Substitutions in a minibinder against a Suppressor of fused-like protein

The target is a Suppressor of fused-like domain-containing protein from Streptosporangiales, possibly a single domain of it: MEAGSVDAYLARLGEWAGAEPESMLITPDEVSPPVRAFAYRGQFGEDTISGFTFGLSSVAHPDWEFGRPELFISMNSPRPDWVFAAGFVAAHYRGEKRFAAGDAFVLDAPISPEESDMSALLAFLVTDLDPEFTHLELPDRTINLIQLYPLHASEIPLLEAEGGAALLSATDVDFHDPARPPLSGPARR

The starting binder has 63 residues: MKKRKKKLQGKKIRIIKIYRFKDENGNWWDRYIVRNKEDPDDYAERDMPTFPDDDDFDESELP

Predicted complex (target, then binder):
Amino acid sequence: MEAGSVDAYLARLGEWAGAEPESMLITPDEVSPPVRAFAYRGQFGEDTISGFTFGLSSVAHPDWEFGRPELFISMNSPRPDWVFAAGFVAAHYRGEKRFAAGDAFVLDAPISPEESDMSALLAFLVTDLDPEFTHLELPDRTINLIQLYPLHASEIPLLEAEGGAALLSATDVDFHDPARPPLSGPARR
Amino acid sequence: MKKRKKKLQGKKIRIIKIYRFKDENGNWWDRYIVRNKEDPDDYAERDMPTFPDDDDFDESELP
């Protein structure tokens, strides 16, 4: 049952966080299943937010031979907009994207407009969590967590040219900083 | 007490895809290393499930 799965998921996240989350519900339309997003504050320092989705894994993903994706995001910001963006992407791109490492999502507006003009997201492997929390066994499914990294829309061509591993390896870039300037040339190593 | 492994957030990192492998259940994975550039002993492996038609991978090329 879905209720038992979400309880098991939250228990595993609670082992990581040592705290209870704030919850958001994203309802994309009248017929689609909603997605929940769970926000944890302060896990990576004062005024940080981290978010996990539940609901992306509640629909079939035929291209995933095993397990199902859910999304993770973490930012040096107290604003919930970043976690809402993860829920939004999960809810609106189900059935369109595989949510595999290297996938990108370009939105029509900044994610957190009061502090950042970033309006794109890169899906890639989880770097911010201990390995034991990156692939989660639930009673009815295996969840493979995928981390979202906010990008400036102008960085999408650079992503396409270099790939996610090279982009995220860029020297002197903090991808958790909402105020970071866009990269304008090839990633430095 | 439970010891939490180091988190790589906020560190200067390098992400390298090193190889693809098949687990004991027959599932294919891409293995990455995420390494702290300033401390080579501070690293983590990250494994990502692969897709059967995602690239030119041929399992006959693996040991």
């Amino acid at each position: 049952m879905e209720a038992g799965s979400v309880d098991a998921y939250l228990a595993r996240l609670g082992e990581w966080a040592g705290a209870e989350p704030e919850s958001m519900l994203i309802t994309p339309d009248e017929v689609s299943p909603p997605v929940r997003a769970f926000a944890y504050r302060g896990q990576f320092g004062e005024d940080t937010i981290s978010g996990f989705t539940f609901g992306l894994s509640s629909v079939a993903h035929p291209d995933w031979e095993f397990g199902r994706p859910e999304l993770f995001i973490s930012m040096n910001s107290p604003r919930p907009d970043w976690v809402f963006a993860a829920g939004f992407v999960a809810a609106h791109y189900r059935g369109e994207k595989r949510f595999a490492a290297g996938d990108a999502f370009v939105l029509d507006a900044p994610i957190s407009p009061e502090e950042s003009d970033m309006s794109a997201l890169l899906a890639f492997l989880v770097t911010d969590l201990d390995p034991e929390f990156t692939h989660l066994e639930l009673p009815d499914r295996t969840i493979n967590l995928i981390q979202l990294y906010p990008l400036h829309a102008s960085e999408i061509p650079l992503l396409e040219a270099e790939g996610g591993a090279a982009l995220l390896s860029a020297t002197d870039v903090d991808f958790h900083d909402p105020a970071r300037p866009p990269l304008s040339g090839p990633a430095r190593r | 007490m439970k010891k939490r492994k180091k988190k790589l957030q906020g560190k200067k990192i390098r992400i390298i895809k090193i190889y693809r492998f098949k687990d004991e259940n027959g599932n294919w994975w891409d293995r990455y290393i995420v390494r702290n550039k300033e401390d080579p002993d501070d690293y983590a492996e990250r494994d990502m499930p692969t897709f059967p038609d995602d690239d030119d991978f041929d399992e006959s090329e693996l040991p």

The binder's strands cover a hydrophobic patch around target Phe124 and Leu125. Its loops reach target Phe44 and Asp128 in one area, and Trp64, Phe66 and Arg98 in another. The structures are computed, so every effect on binding is a prediction rather than a measurement. Each step makes substitutions in the incumbent, the best binder so far.

What follows from K5R, I15M and M48H? Lys5 grazes target Asp130, Ile15 rests on target Phe124, Ala165 and Leu168, and Met48 lies against target Leu125 and Ile146.

The variant ranks lower and is dropped. Arg5 reaches target Gln43 and Met15 adds target Leu125, while His48 leaves target Ile146 for Ala100 and Ala101. A polar ring may suit this greasy patch poorly, though its effect is not isolated.

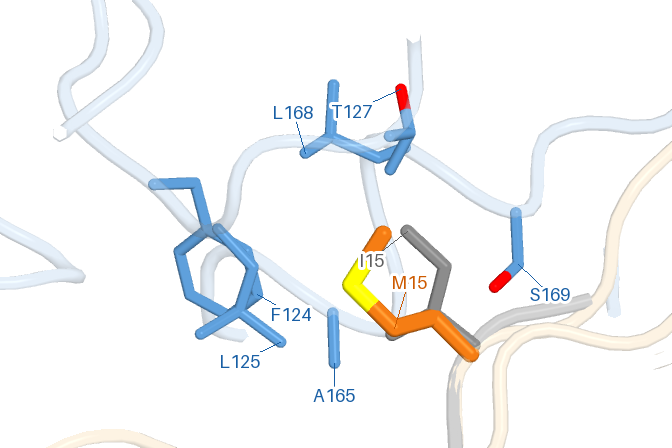
I15M beside target Phe124, Leu125, Ala165 and Leu168, with the old side chain gray, the new one orange and target residues blue. Dashes in these pictures mark polar contacts in a single prediction; the text counts only contacts that most of the models share.

How do Q9P and F51Y fare, given that Gln9 touches target Phe44, Asp128 and His176, and Phe51 meets target Asp63, Trp64, Arg98 and Ala100?

They are predicted to be tolerated, with about the same rank, and the incumbent stays. Tyr51 keeps the ring's partners. Pro9 touches target Thr127 and Asp128, while binder Leu8 takes over target Phe44 and His176, perhaps compensating.

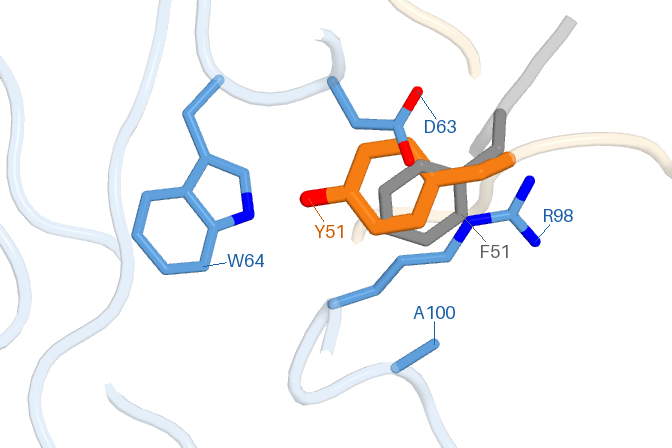
F51Y among target Asp63, Trp64, Arg98 and Ala100.

Binder Lys12 forms a salt bridge with target Asp172. What if K12E accompanies K5L, near target Asp130, and F51S, which removes the ring beside target Trp64?

Predicted affinity decreases. Glu12 puts its negative charge near target Asp172, and neither Leu5 nor Ser51 holds a lasting contact. Repulsion and lost aromatic packing are both plausible causes.

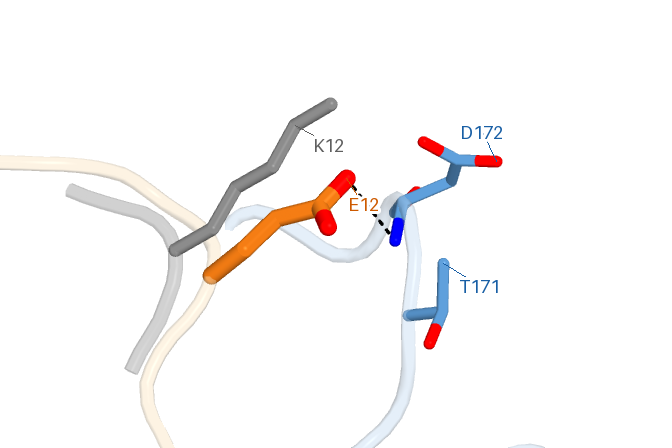
K12E near target Thr171 and Asp172.

What about K5L, Q9R and R46Q? Lys5 and Gln9 lie by target Asp130 and Asp128 respectively, and Arg46 hydrogen-bonds to the target backbone at Val126 and Leu129.

This design ranks higher and becomes the incumbent. Arg9 makes a salt bridge with target Asp128 and hydrogen bonds to Ser74, Asn76 and the Met75 backbone. Gln46 keeps the backbone bonds and adds one to target Thr134, while Leu5 hardly engages. Arginine's polar network is a likely contributor, but all three substitutions go forward together.

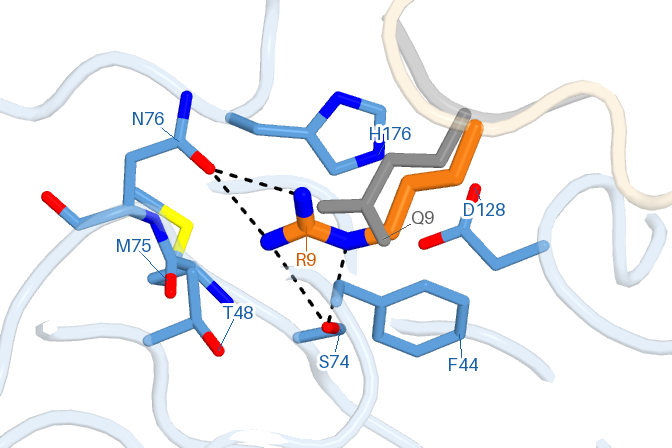
Q9R among target Phe44, Ser74, Met75, Asn76, Asp128 and His176.

Binder Lys7 now has no stable partner, while Arg9 holds that network. What do K7L and R9P do?

They give a poorer predicted binder. Leu7 settles on target Phe44, but Pro9 only brushes it. Proline probably costs more here than when it replaces glutamine because there are now polar bonds to lose.

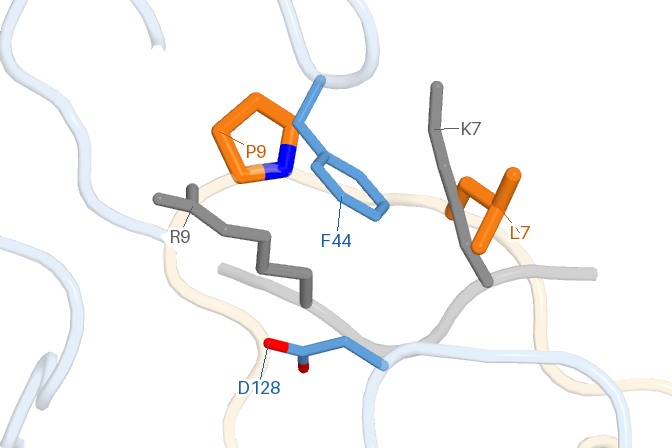
R9P and K7L near target Phe44 and Asp128, with the old binder laid onto the new pose.

Where do R9E and Q46R lead, with Arg9 paired to target Asp128 and Gln46 bonded to target Thr134?

Predicted affinity decreases sharply, and the pose shifts. Glu9 finds no steady partner, and Arg46 lacks the bond to target Thr134. An acid is probably unwelcome beside target Asp128.

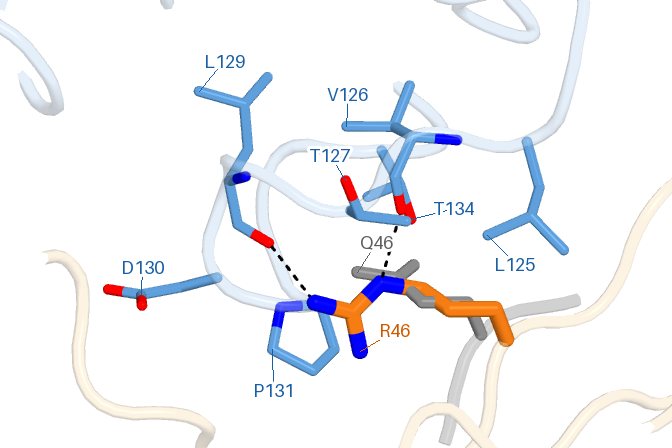
Q46R beside target Val126, Leu129, Pro131 and Thr134.

In the incumbent, Lys12 only skims target Thr171 and Asp172, and Asp54 forms a salt bridge with target Arg98. How does a design with K12Y and D54Y compare?

It is expected to be a weaker binder. Tyr12 lies against target Asp172 and Val173, but Tyr54 makes no persistent contact. The lost bridge may outweigh the new packing.

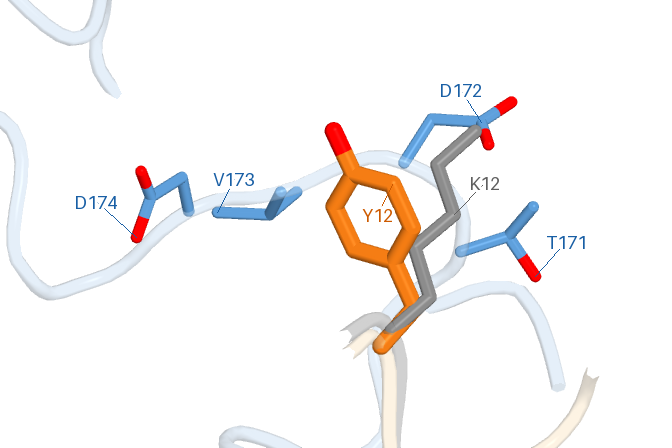
K12Y beside target Thr171, Asp172 and Val173.

What comes of R9K and F51Y, when Arg9 pairs with target Asp128 and Phe51 rests on target Asp63, Arg98 and Ala100?

The pair ranks lower. Tyr51 keeps those neighbors, and Lys9 still bonds to target Ser74 and Asn76, but the Asp128 bridge and Met75 bond disappear. Since F51Y appears in a tolerated step, lysine is the likelier cause, suggesting that arginine's broad, forked tip matters beyond its charge.

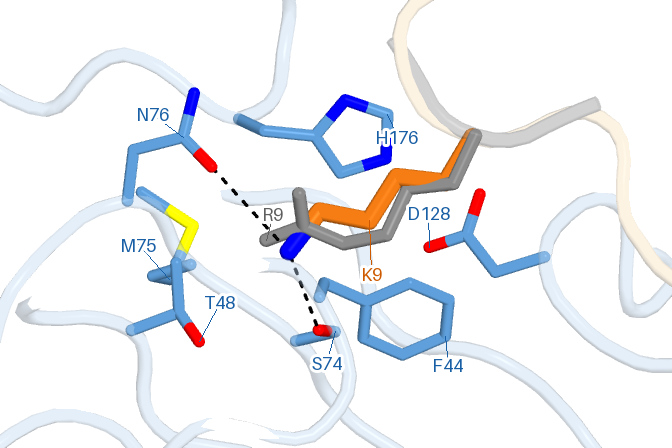
R9K among target Ser74, Met75, Asn76 and Asp128.

Binder Phe51 and Asp54 both contact target Arg98. What is the effect of F51D with D54Y?

The combination is predicted to be severely damaging. Asp51 sits near the like charge of target Asp63, and Tyr54 scarcely reaches target Arg98. The loop apparently suffers from losing both its aromatic packing and its salt bridge.

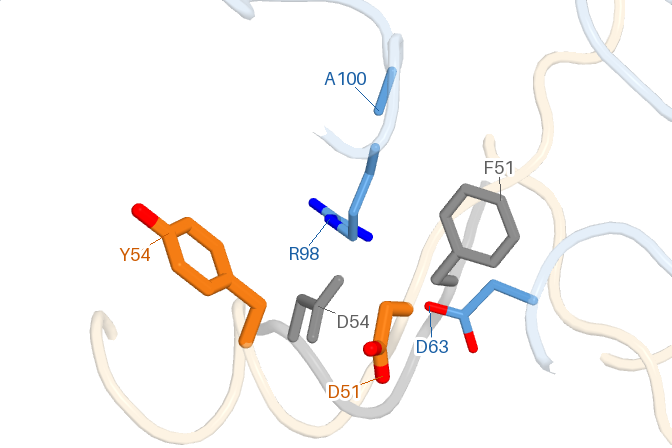
F51D and D54Y near target Asp63, Arg98 and Ala100.

How do L5F, I15M and D47E turn out? Leu5 grazes target Asp130, Ile15 sits on the target Phe124 patch, and the backbone of Asp47 hydrogen-bonds to target His135.

The result ranks far lower. Phe5 meets target Asp130 and Pro131, and Met15 adds target Leu125, but Glu47 loses the backbone bond. Binder Ile13 and Val34 also leave target Thr127. The strands may be seated less well, though no single substitution can be blamed.

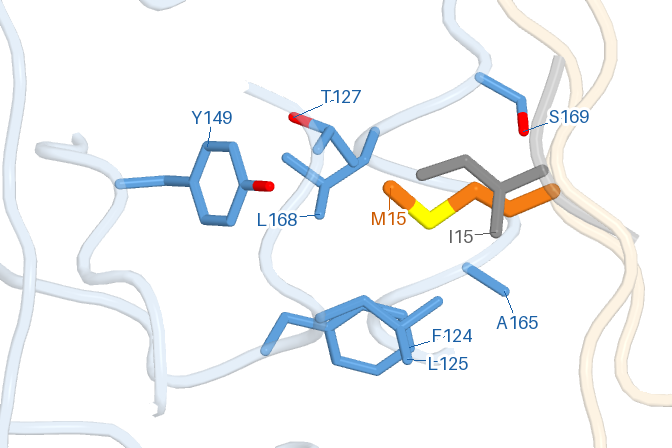
I15M beside target Phe124, Leu125, Thr127 and Leu168.

What happens with R9F, R14D and N27I? Arg9 bridges to target Asp128, Arg14 bonds to the backbone of target Arg189, and Asn27 touches target Phe66.

This is a poorer predicted binder. Phe9 packs broadly but makes none of arginine's polar bonds, Asp14 loses target Arg189, and Ile27 stays on target Phe66. Packing alone seems not to replace the lost polar contacts.

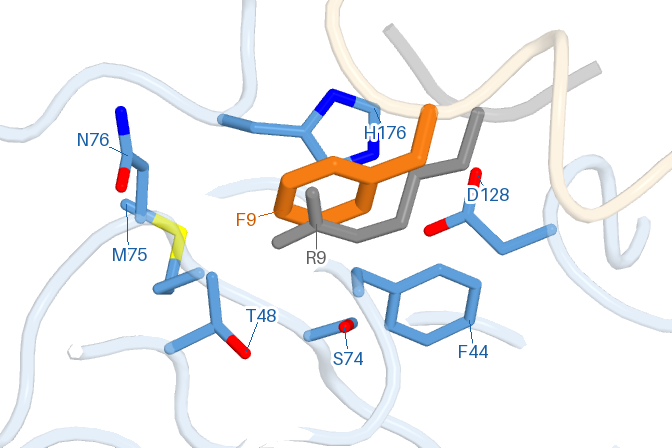
R9F among target Phe44, Ser74, Asn76, Asp128 and His176.

Binder Asn25 brushes target Phe66, and Asn27 rests on it. What do N25K and N27Q bring?

Predicted affinity increases greatly, and this design becomes the incumbent. Both new side chains lie against target Phe66, perhaps because their longer chains cover the ring better. Elsewhere, binder Lys12 regains its bridge to target Asp172, and Gln46 adds a bond to target His135. The local contacts alone do not clearly explain so large a gain.

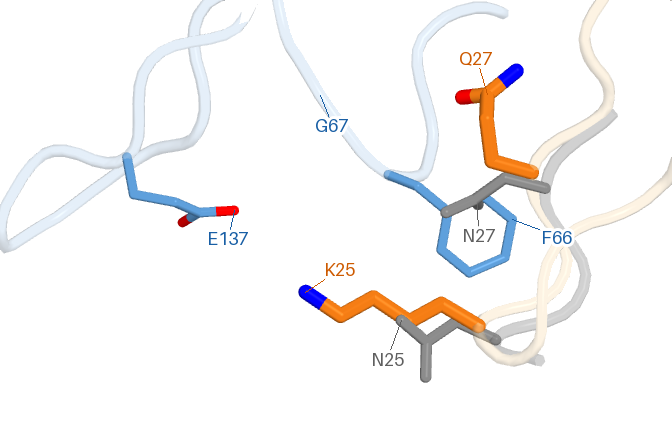
N25K and N27Q near target Phe66, Gly67 and Glu137.

Binder Leu5 now packs against target Thr127, Leu129 and Asp130, with its backbone bonded to Asp130, and Arg9 still pairs with target Asp128. How do L5P and R9E fare?

The variant is expected to be a much weaker binder, and its pose moves. Pro5 disengages, and Glu9 only skims target Asn76 and Asp174. Proline's missing amide hydrogen and the charge reversal could both contribute.

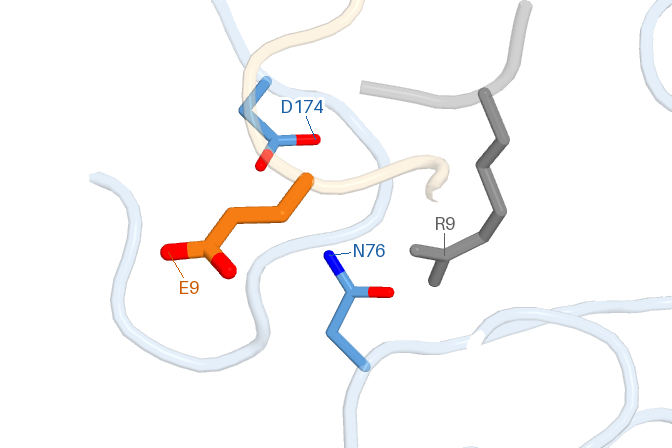
R9E near target Asn76 and Asp174, with the old binder laid onto the new pose.

What of L5K and I15P, where the backbones of Leu5 and Ile15 bond to target Asp130 and Ser169 respectively?

Together they are predicted to be highly damaging. Lys5 makes only glancing contact, and Pro15 keeps its hydrophobic neighbors but loses the bond to target Ser169. The missing backbone bonds and leucine packing probably matter, and proline may also distort the strand.

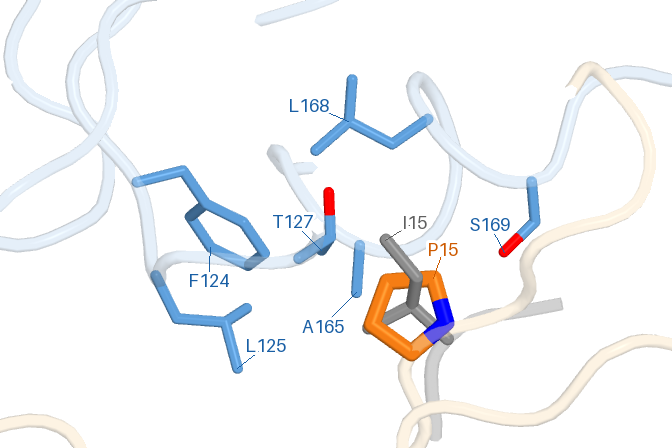
I15P beside target Phe124, Ala165, Leu168 and Ser169.

Binder Gly26 lightly touches target Phe66, as Val34 does target Leu125 and Thr127. What results from G26L and V34Q?

The design ranks far lower. No reliable pose emerges, so contacts cannot explain the result. Losing glycine's flexibility or a strand-favoring valine might disturb the binder's fold.

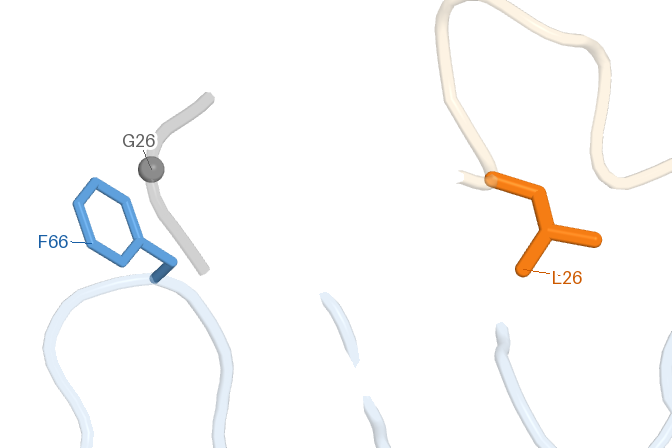
G26L near target Phe66, with the variant laid onto the earlier design's pose.

The best design carries K5L, Q9R, N25K, N27Q and R46Q, ranks far higher than the start and has a confidently predicted interface: MKKRLKKLRGKKIRIIKIYRFKDEKGQWWDRYIVRNKEDPDDYAEQDMPTFPDDDDFDESELP

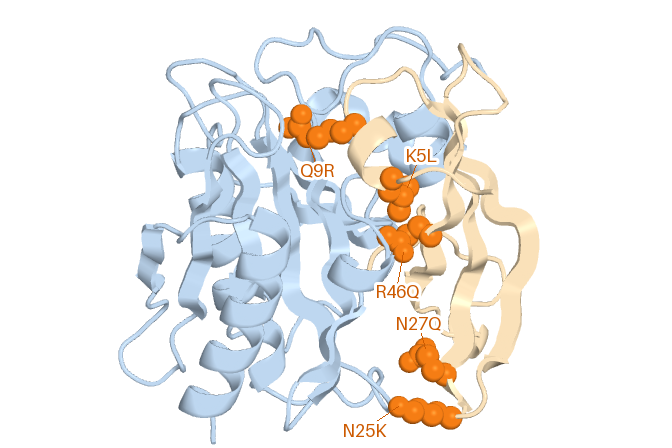
The final complex, with the target pale blue, the binder pale orange and side chains that differ from the start as orange spheres.

The predictions favor a binder that covers the target's Phe124 and Leu125 patch with Ile15, Tyr32 and Met48, and keeps an aromatic ring at position 51 beside target Arg98. They favor arginine at position 9, facing target Asp128, Ser74 and Asn76. Leu5 by target Asp130, Gln46 by target Thr134, and the long side chains of Lys25 and Gln27 on target Phe66 are also favored, though only in combinations.

The predictions disfavor designs with acids at binder positions 9, 12 or 51, all near target aspartates, or with proline at 5 or 15, where the backbone makes hydrogen bonds. Designs containing I15M, D54Y or the G26L and V34Q pair also rank lower.